Interviewer: The target is an anti-anti-sigma factor from Intrasporangiaceae: MHDFSVGLSTDRGVAHVRLAGELDLAASDLFEPVVGQVLWLGVPRVWVELDRLWFCDVAGVRQLVDAYQRWREHGLAVGLRGARSPVRQVFTLTGHGHLLGVPSTDL

The starting binder is a nanobody, numbered sequentially rather than by an antibody scheme: QVQLVESGGRLVQTGGSLRLSCAASGDISRIILTGWFRQAPGKEREFVAAIRRRDDETYYADSVAGRFTISRDNAKNTVALQMNSLKPEDTAIYYCAALGFDASRRFYDYWGQGTQVTVSS

Modelled complex:
Amino acid sequence: MHDFSVGLSTDRGVAHVRLAGELDLAASDLFEPVVGQVLWLGVPRVWVELDRLWFCDVAGVRQLVDAYQRWREHGLAVGLRGARSPVRQVFTLTGHGHLLGVPSTDL
Amino acid sequence: QVQLVESGGRLVQTGGSLRLSCAASGDISRIILTGWFRQAPGKEREFVAAIRRRDDETYYADSVAGRFTISRDNAKNTVALQMNSLKPEDTAIYYCAALGFDASRRFYDYWGQGTQVTVSS
């Protein structure tokens, strides 16, 4: 009944985490393991691709913020990109809109 | 609860090849990645390669991409690292490692004892 998928690939020191579908509380079984996998790969940079994510609620934002914080705490440069209007609005309303446009170590 | 035993480390010449093997035993049902890390004297342990249990997707450090190949054999309890075009910089203790994720949503790392690989000039 739940439509969510997550892909992980690496290329030249970058982990790409690709989200699709609906990110809500039920997605945690698929998403949370990827957080640990990224940490294991020893890459300096993570891009979270949100362009195929068409729904995100407050629980979904918390999962992404928690992942962002955990990766940052381990020294990874983390960026979230490609968010569409409905998802962007939930990030803004929850006070996390600043995470969607600016990678932390893009300079 | 998971034991990892490496084998295959030895002295080889620059340009040579070597195959490492890692046998896993115990409760392996929760393992999501198995792979290899290495540590040279005076350096921090670094990621080398990993293979994902559910779909055999592979990941490589940039320094070994194209030269090393990680695979699982038919038994599914053994992971191998084929190392080609070896360089003196590949000299290190190689550790088999596994990442687990349990029902309580905690990550666990399992480590082997290490096997020495020495690449002479």

Where do they meet?

Designer: Mostly along a target helix carrying Glu32, Pro33, Gly36, Gln37, Trp40 and Leu41, with Asp29 and a strand residue, Leu8, nearby. The nanobody's Leu33, Phe37, Ala50, Ala97 and Leu99 gather around Trp40. All structures and effects on binding here are model predictions, with no assay behind them.

Interviewer: Each design is compared with the parent sequence, the best so far. Take I32L, where CDR1's Ile32 rests against target Pro33 and Gln37.

Designer: It ranks higher and becomes the parent sequence. Leucine touches the same two residues, so contacts don't explain the gain; its different branching may fit more comfortably.

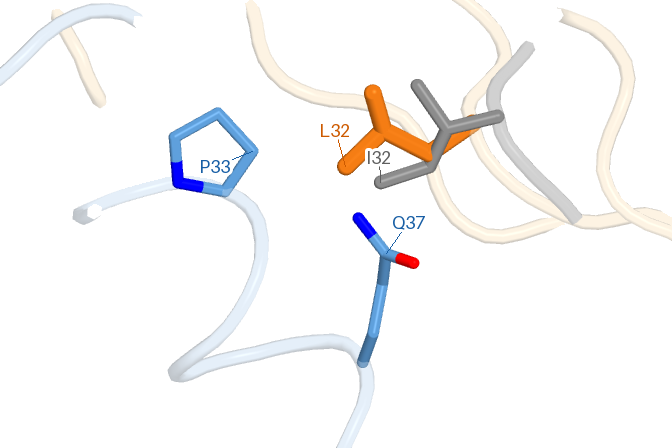
I32L beside target Pro33 and Gln37, with the old side chain gray, the new one orange and target residues blue. Dashes in these pictures mark polar contacts in a single prediction; only those that persist from model to model count as bonds in the text.

Interviewer: What about Y59Q+A98I? CDR2's Tyr59 lies against target Leu8 and Leu41, while CDR3's Ala98 grazes target Trp40.

Designer: That ranks far lower, with no reliable binding pose. Glutamine gives up a ring suited to two leucines, and isoleucine adds bulk near Trp40. Either could be responsible.

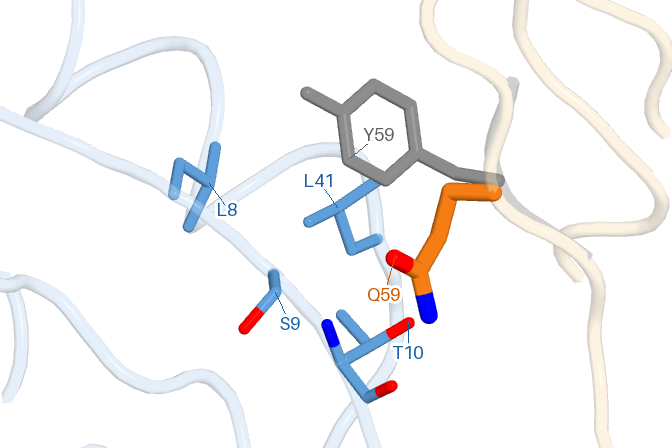
Y59Q overlaid on the parent pose, near target Leu8 and Leu41.

Interviewer: R105K+D109M alters CDR3. Arg105 hydrogen-bonds to target Ser28 and forms salt bridges with Asp29 and Glu32; binder Asp109 hydrogen-bonds to Trp40.

Designer: The design ranks far lower, and its placement is uncertain. Lysine keeps the charge but offers fewer hydrogen bonds, while methionine is a poor substitute for aspartate's acceptor oxygens. Their effects can't be separated.

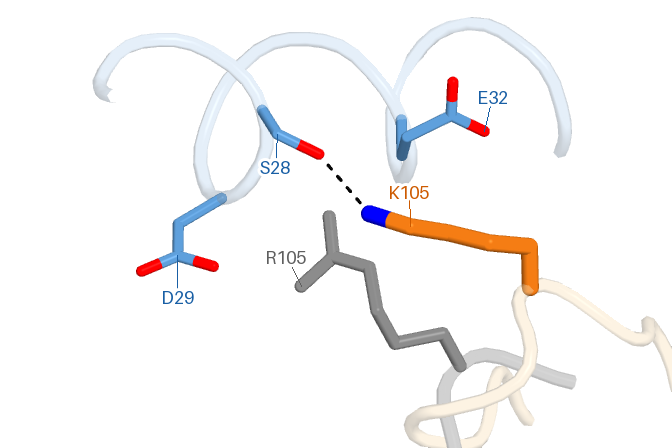
R105K with target Ser28, Asp29 and Glu32.

Interviewer: And G35K+F101Y? CDR1's Gly35 just brushes target Trp40, and CDR3's Phe101 sits against target Glu32 and Pro33.

Designer: Far lower, without a dependable complex. Tyrosine adds only a hydroxyl, whereas lysine brings a long charged chain close to Trp40. I suspect the lysine, though this pair can't establish that.

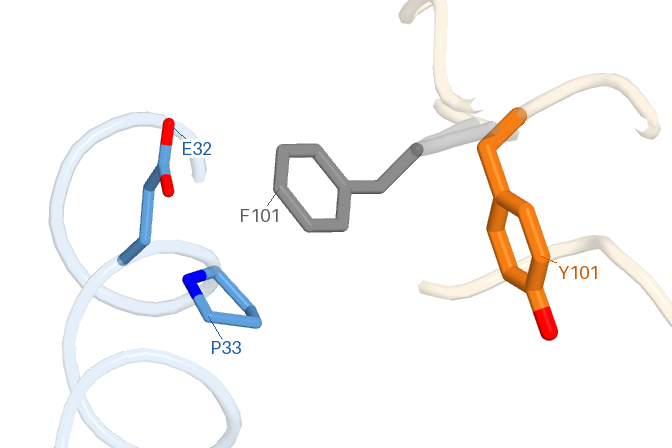
F101Y overlaid on the parent pose, near target Glu32 and Pro33.

Interviewer: L33M+Y59H+F101L changes binder Leu33, against target Gln37 and Trp40, along with Tyr59 on the two leucines and Phe101 on Glu32 and Pro33.

Designer: The model can't place it convincingly, and it ranks far lower. Shrinking two aromatic side chains and making a third contact more flexible may loosen the packing throughout.

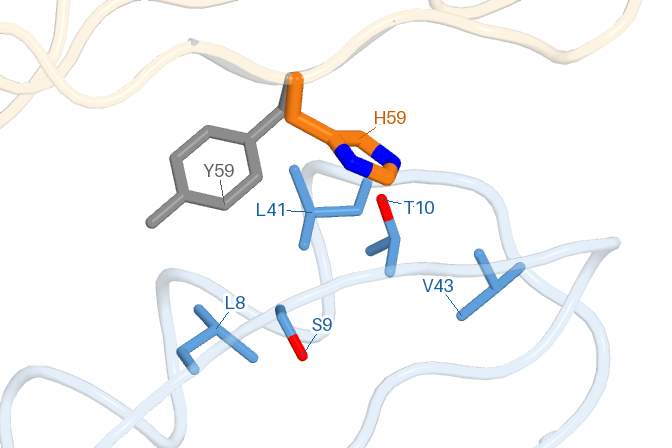
Y59H overlaid on the parent pose, near target Leu8, Leu41 and Val43.

Interviewer: How does L32S+R52L+F101W fare? Binder Leu32 and Phe101 both meet target Pro33, and CDR2's Arg52 hydrogen-bonds to target Gln37.

Designer: It also ranks far lower, with no trustworthy pose. Serine removes nonpolar surface, leucine can't make arginine's bond, and tryptophan needs extra room. Any of these might contribute.

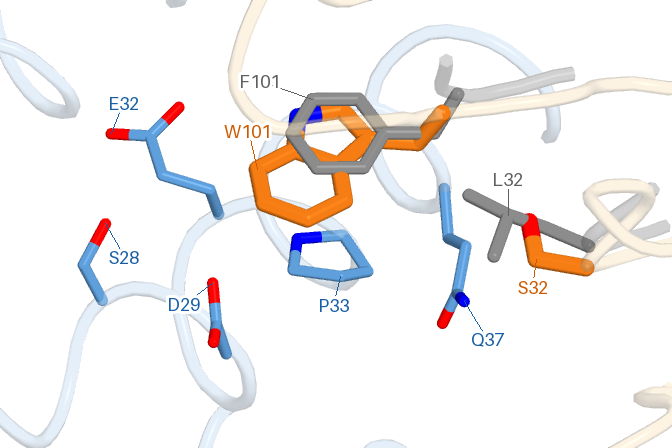
F101W and L32S around target Glu32, Pro33 and Gln37.

Interviewer: Suppose R105S replaces the arginine that engages target Ser28, Asp29 and Glu32.

Designer: That ranks lower. Serine makes no lasting contact with the target. Being short and neutral, it can't pair with those acids, which suggests that positive charge there helps this parent sequence.

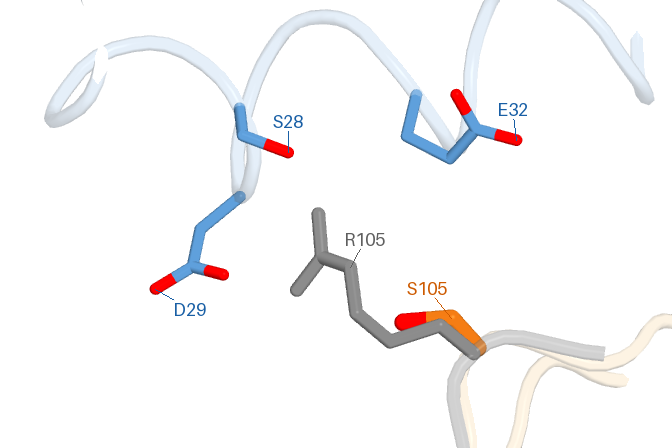
R105S with target Ser28, Asp29 and Glu32.

Interviewer: What does G35I do to the glycine at the edge of target Trp40?

Designer: Alone, it ranks far lower and leaves no credible pose. Glycine's lack of a side chain probably makes room for the tryptophan or for the binder's own packing. That would fit the G35K result too.

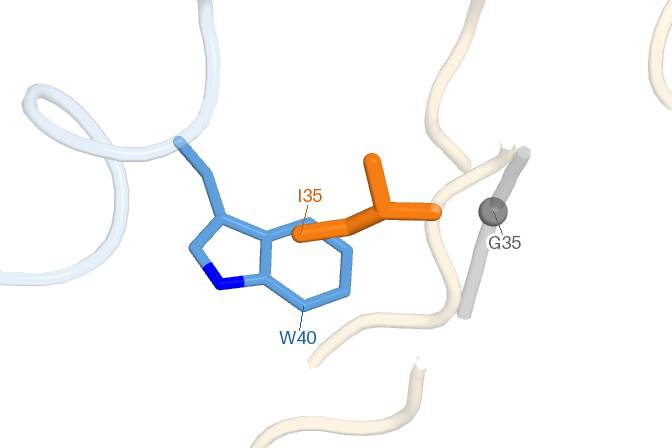
G35I overlaid on the parent pose, beside target Trp40.

Interviewer: Consider I28L+F101Y. CDR1's Ile28 has no consistent target contact, and Phe101 leans on target Glu32 and Pro33.

Designer: This ranks higher, and both mutations enter the parent sequence. Leu28 stays off the target, and Tyr101 keeps the ring's packing. Binder Arg52 loses its bond to Gln37, and Arg105 lets go of Glu32, so contacts leave the gain unexplained. Tyrosine is evidently acceptable here, pointing further toward G35K in the earlier pair.

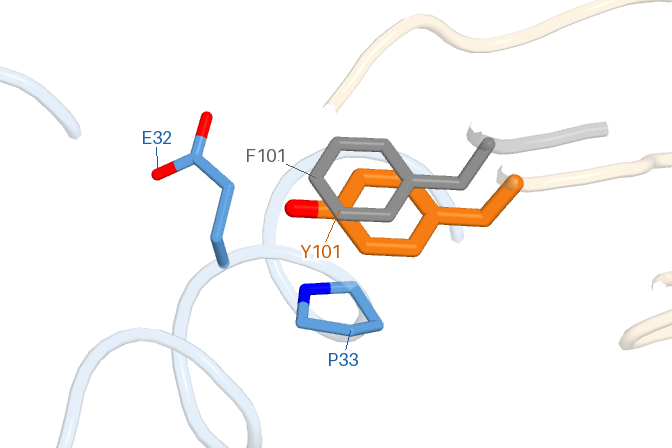
F101Y against target Glu32 and Pro33.

Interviewer: Then T34L+A103R+F107D? CDR1's Thr34 skims target Trp40. In CDR3, Ala103 has no steady partner, and Phe107 covers target Pro33 and Gly36.

Designer: The trio ranks higher and is carried forward. Leu34 still only skims Trp40, but Arg103 forms a salt bridge with target Asp29, and Asp107 forms one with target Arg70. Binder Tyr101 gains a hydrogen bond to Glu32, while Arg105 releases Ser28 and Asp29, and Asp109 loses its bond to Trp40. Matching charges on both sides plausibly outweighs those losses, though no single mutation can be credited.

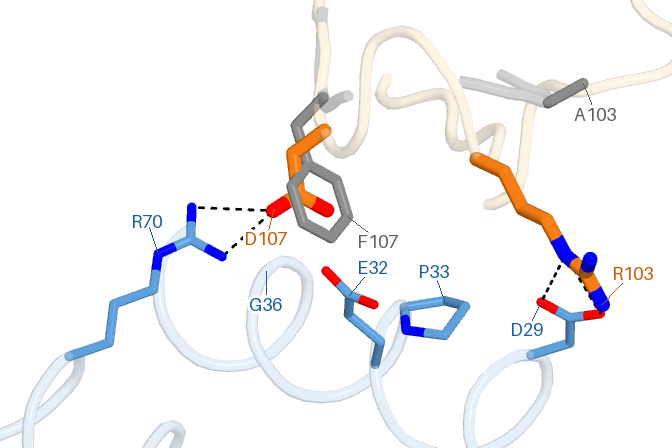
F107D and A103R with target Asp29, Pro33, Gly36 and Arg70.

Interviewer: L99F+R105S+R106K lies within CDR3. Leu99 contacts target Gln37 and Trp40, Arg105 now has no stable partner, and Arg106 pairs with target Glu32.

Designer: The ranking is about level, so the parent sequence stays. Phe99 also reaches target Gly36, Lys106 keeps the salt bridge, and binder Asp109 regains its Trp40 bond. Ser105 stays clear of the target. It is probably tolerated now because Arg103 and position 106 serve the acids.

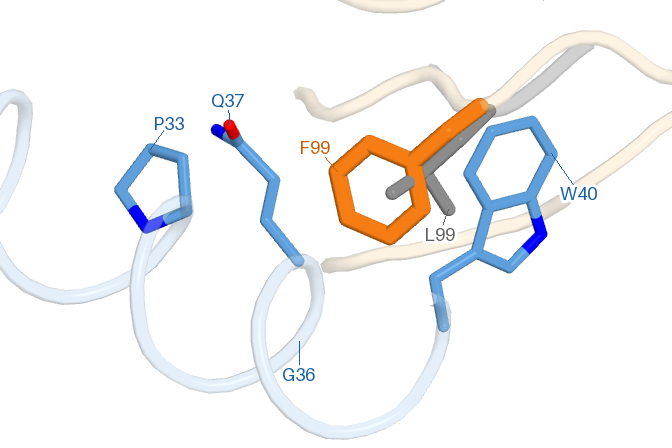
L99F with target Gly36, Gln37 and Trp40.

Interviewer: And I31V+L99F+R106K? That changes CDR1's Ile31, which lacks a steady contact, plus the leucine on target Gln37 and Trp40 and the arginine on Glu32.

Designer: It ranks about the same and isn't kept. Val31 remains off the target, Phe99 adds Gly36, and Lys106 holds Glu32. Binder Phe47 and Ala50 lose their packing with Trp40, so the larger ring may just trade one contact for another.

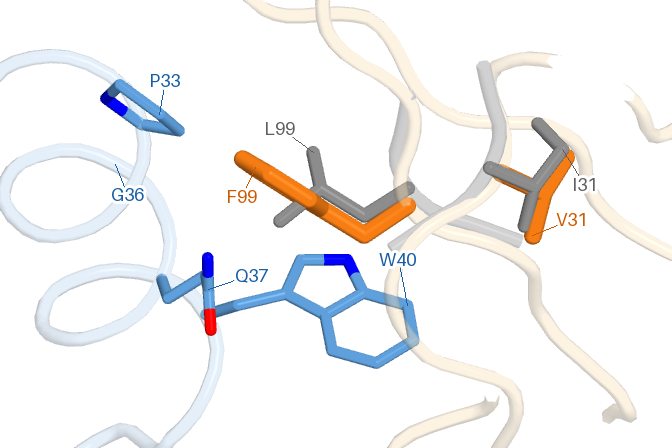
L99F and I31V, with target Gly36, Gln37 and Trp40.

Interviewer: In L34F+R52I+L99P, binder Leu34 grazes target Trp40, Arg52 now only brushes Leu8 and Gln37, and Leu99 presses on Gln37 and Trp40.

Designer: No convincing complex emerges, and it ranks far lower. Proline could distort CDR3 while removing leucine's packing, but the added bulk at 34 and lost charge at 52 are also suspects.

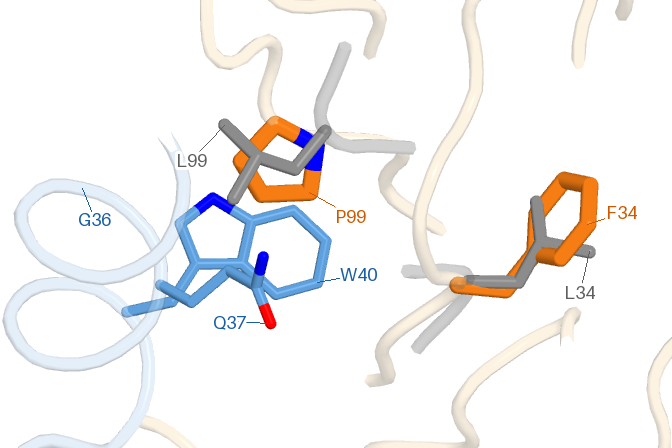
L99P and L34F overlaid on the parent pose, near target Gly36, Gln37 and Trp40.

Interviewer: What if L99E alone replaces that leucine against target Gln37 and Trp40?

Designer: It ranks lower. Glu99 still meets Trp40 but loses Gln37, and binder Phe47 and Ala50 come away from the tryptophan. A carboxylate prefers water, so it likely suits this nonpolar cluster less well than leucine or phenylalanine.

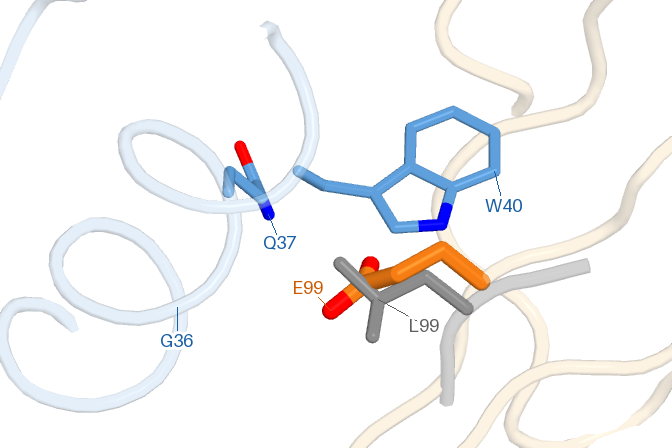
L99E with target Gly36, Gln37 and Trp40.

Interviewer: Take L32R+R52Y+Y59W. Binder Leu32 now lightly touches target Pro33 and Gln37, and Arg52 brushes Leu8 and Gln37. Tyr59 lies on Leu8 and Leu41 and hydrogen-bonds to Leu8's backbone.

Designer: This ranks far lower, with its pose unresolved. Tryptophan lacks the hydroxyl that presumably makes that backbone bond, and the other mutations alter shape and charge near Gln37. The cause remains open.

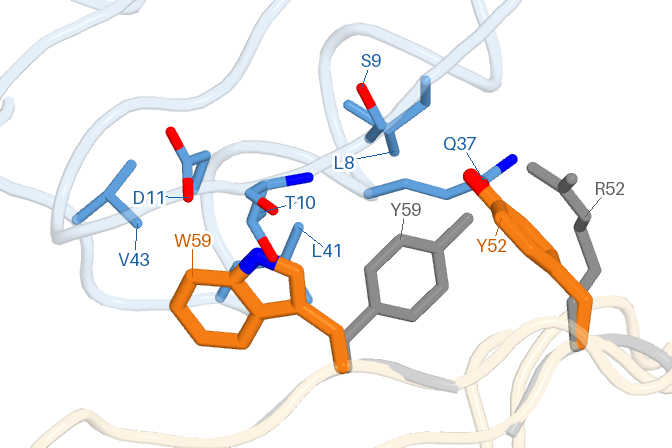
Y59W and R52Y overlaid on the parent pose, near target Leu8, Gln37 and Leu41.

Interviewer: What about just L99F+R106K, at the leucine on target Gln37 and Trp40 and the arginine on Glu32?

Designer: It ranks roughly even with the parent sequence, which stands. Phe99 again adds Gly36, Lys106 retains the bridge, and binder Asp109 bonds to Trp40. More contacts needn't mean stronger predicted binding.

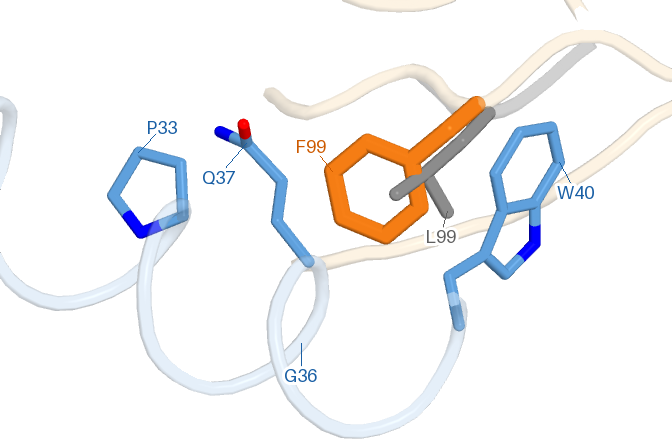
L99F beside target Gly36, Gln37 and Trp40.

Interviewer: And R106K by itself, at the salt bridge to target Glu32?

Designer: The ranking hardly moves, and arginine stays. Lysine makes the same bridge, suggesting that either long, positive side chain will serve.

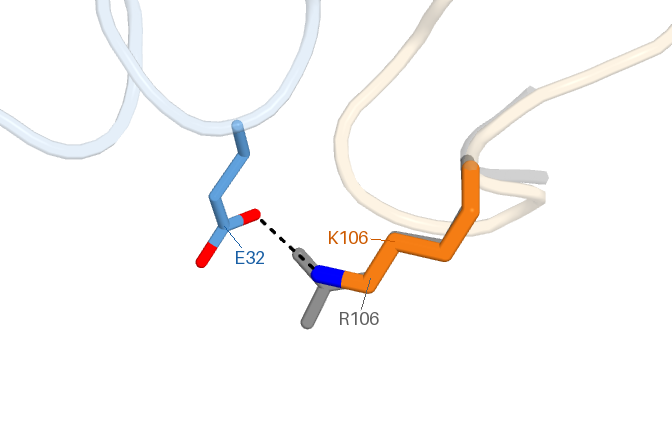
R106K with target Glu32.

Interviewer: R52K+L99I changes the arginine brushing target Leu8 and Gln37, and the leucine against Gln37 and Trp40. What happens?

Designer: Conservative as it looks, it ranks far lower and has no reliable pose. Isoleucine branches next to the backbone and may fit poorly beside Trp40, or Arg52 may matter more than its light contacts suggest.

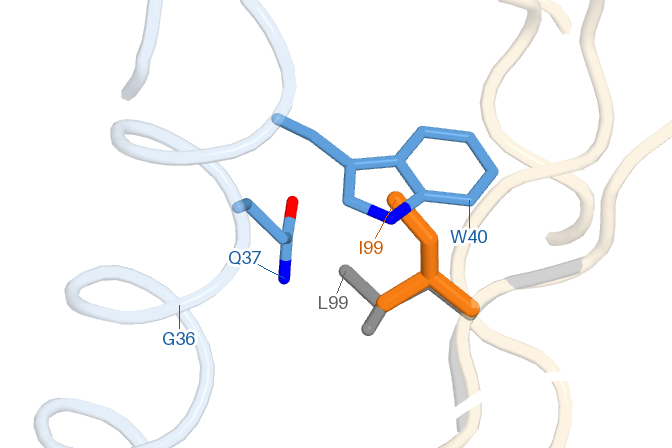
L99I overlaid on the parent pose, near target Gly36, Gln37 and Trp40.

Interviewer: And G35A+D107S? Binder Gly35 borders target Trp40, and Asp107 pairs with target Arg70.

Designer: That ranks far lower, and the model finds no dependable placement. Serine can't form the salt bridge, and even a methyl group may crowd position 35. Either or both could explain it.

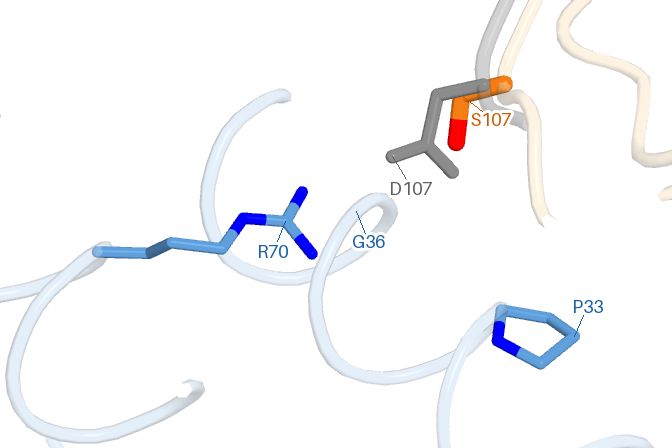
D107S with target Pro33, Gly36 and Arg70.

Interviewer: Which design comes out best overall?

Designer: The one carrying I28L+I32L+T34L+F101Y+A103R+F107D. It ranks far higher than the start, with a confidently predicted interface.

Its sequence is: QVQLVESGGRLVQTGGSLRLSCAASGDLSRILLLGWFRQAPGKEREFVAAIRRRDDETYYADSVAGRFTISRDNAKNTVALQMNSLKPEDTAIYYCAALGYDRSRRDYDYWGQGTQVTVSS

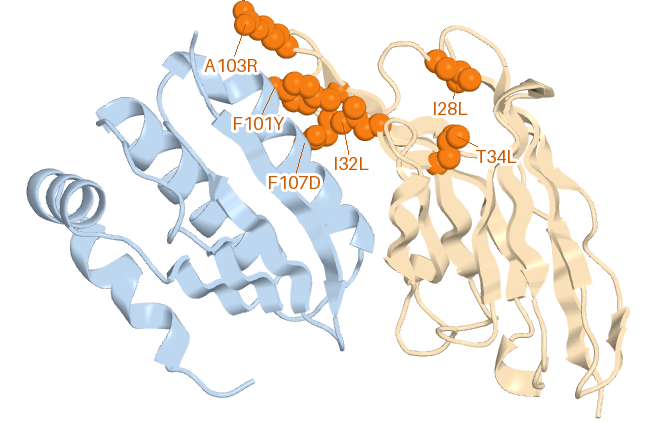
The whole final complex, with the target pale blue, the binder pale orange and side chains that differ from the start as orange spheres.

Interviewer: So what does this target want from a binder?

Designer: The predictions favor a nonpolar cradle for target Trp40, built from binder Leu33, Phe37, Phe47, Ala50, Ala97 and Leu99, with room left by Gly35. Phenylalanine appears acceptable at 99. Binder Tyr59 covers target Leu8 and Leu41 and bonds to the strand's backbone, while Tyr101 lies on Pro33 and bonds to Glu32. Leucine is preferred over isoleucine at binder position 32.

Around that core, they favor complementary charges: binder Arg103 for target Asp29, arginine or lysine at 106 for Glu32, and Asp107 for Arg70.

They argue against bulk at binder position 35, an acid at 99, and leaving the target's acidic patch without a positive partner. Replacing Arg52 or Tyr59 also looks risky, although those mutations only ever appear alongside others.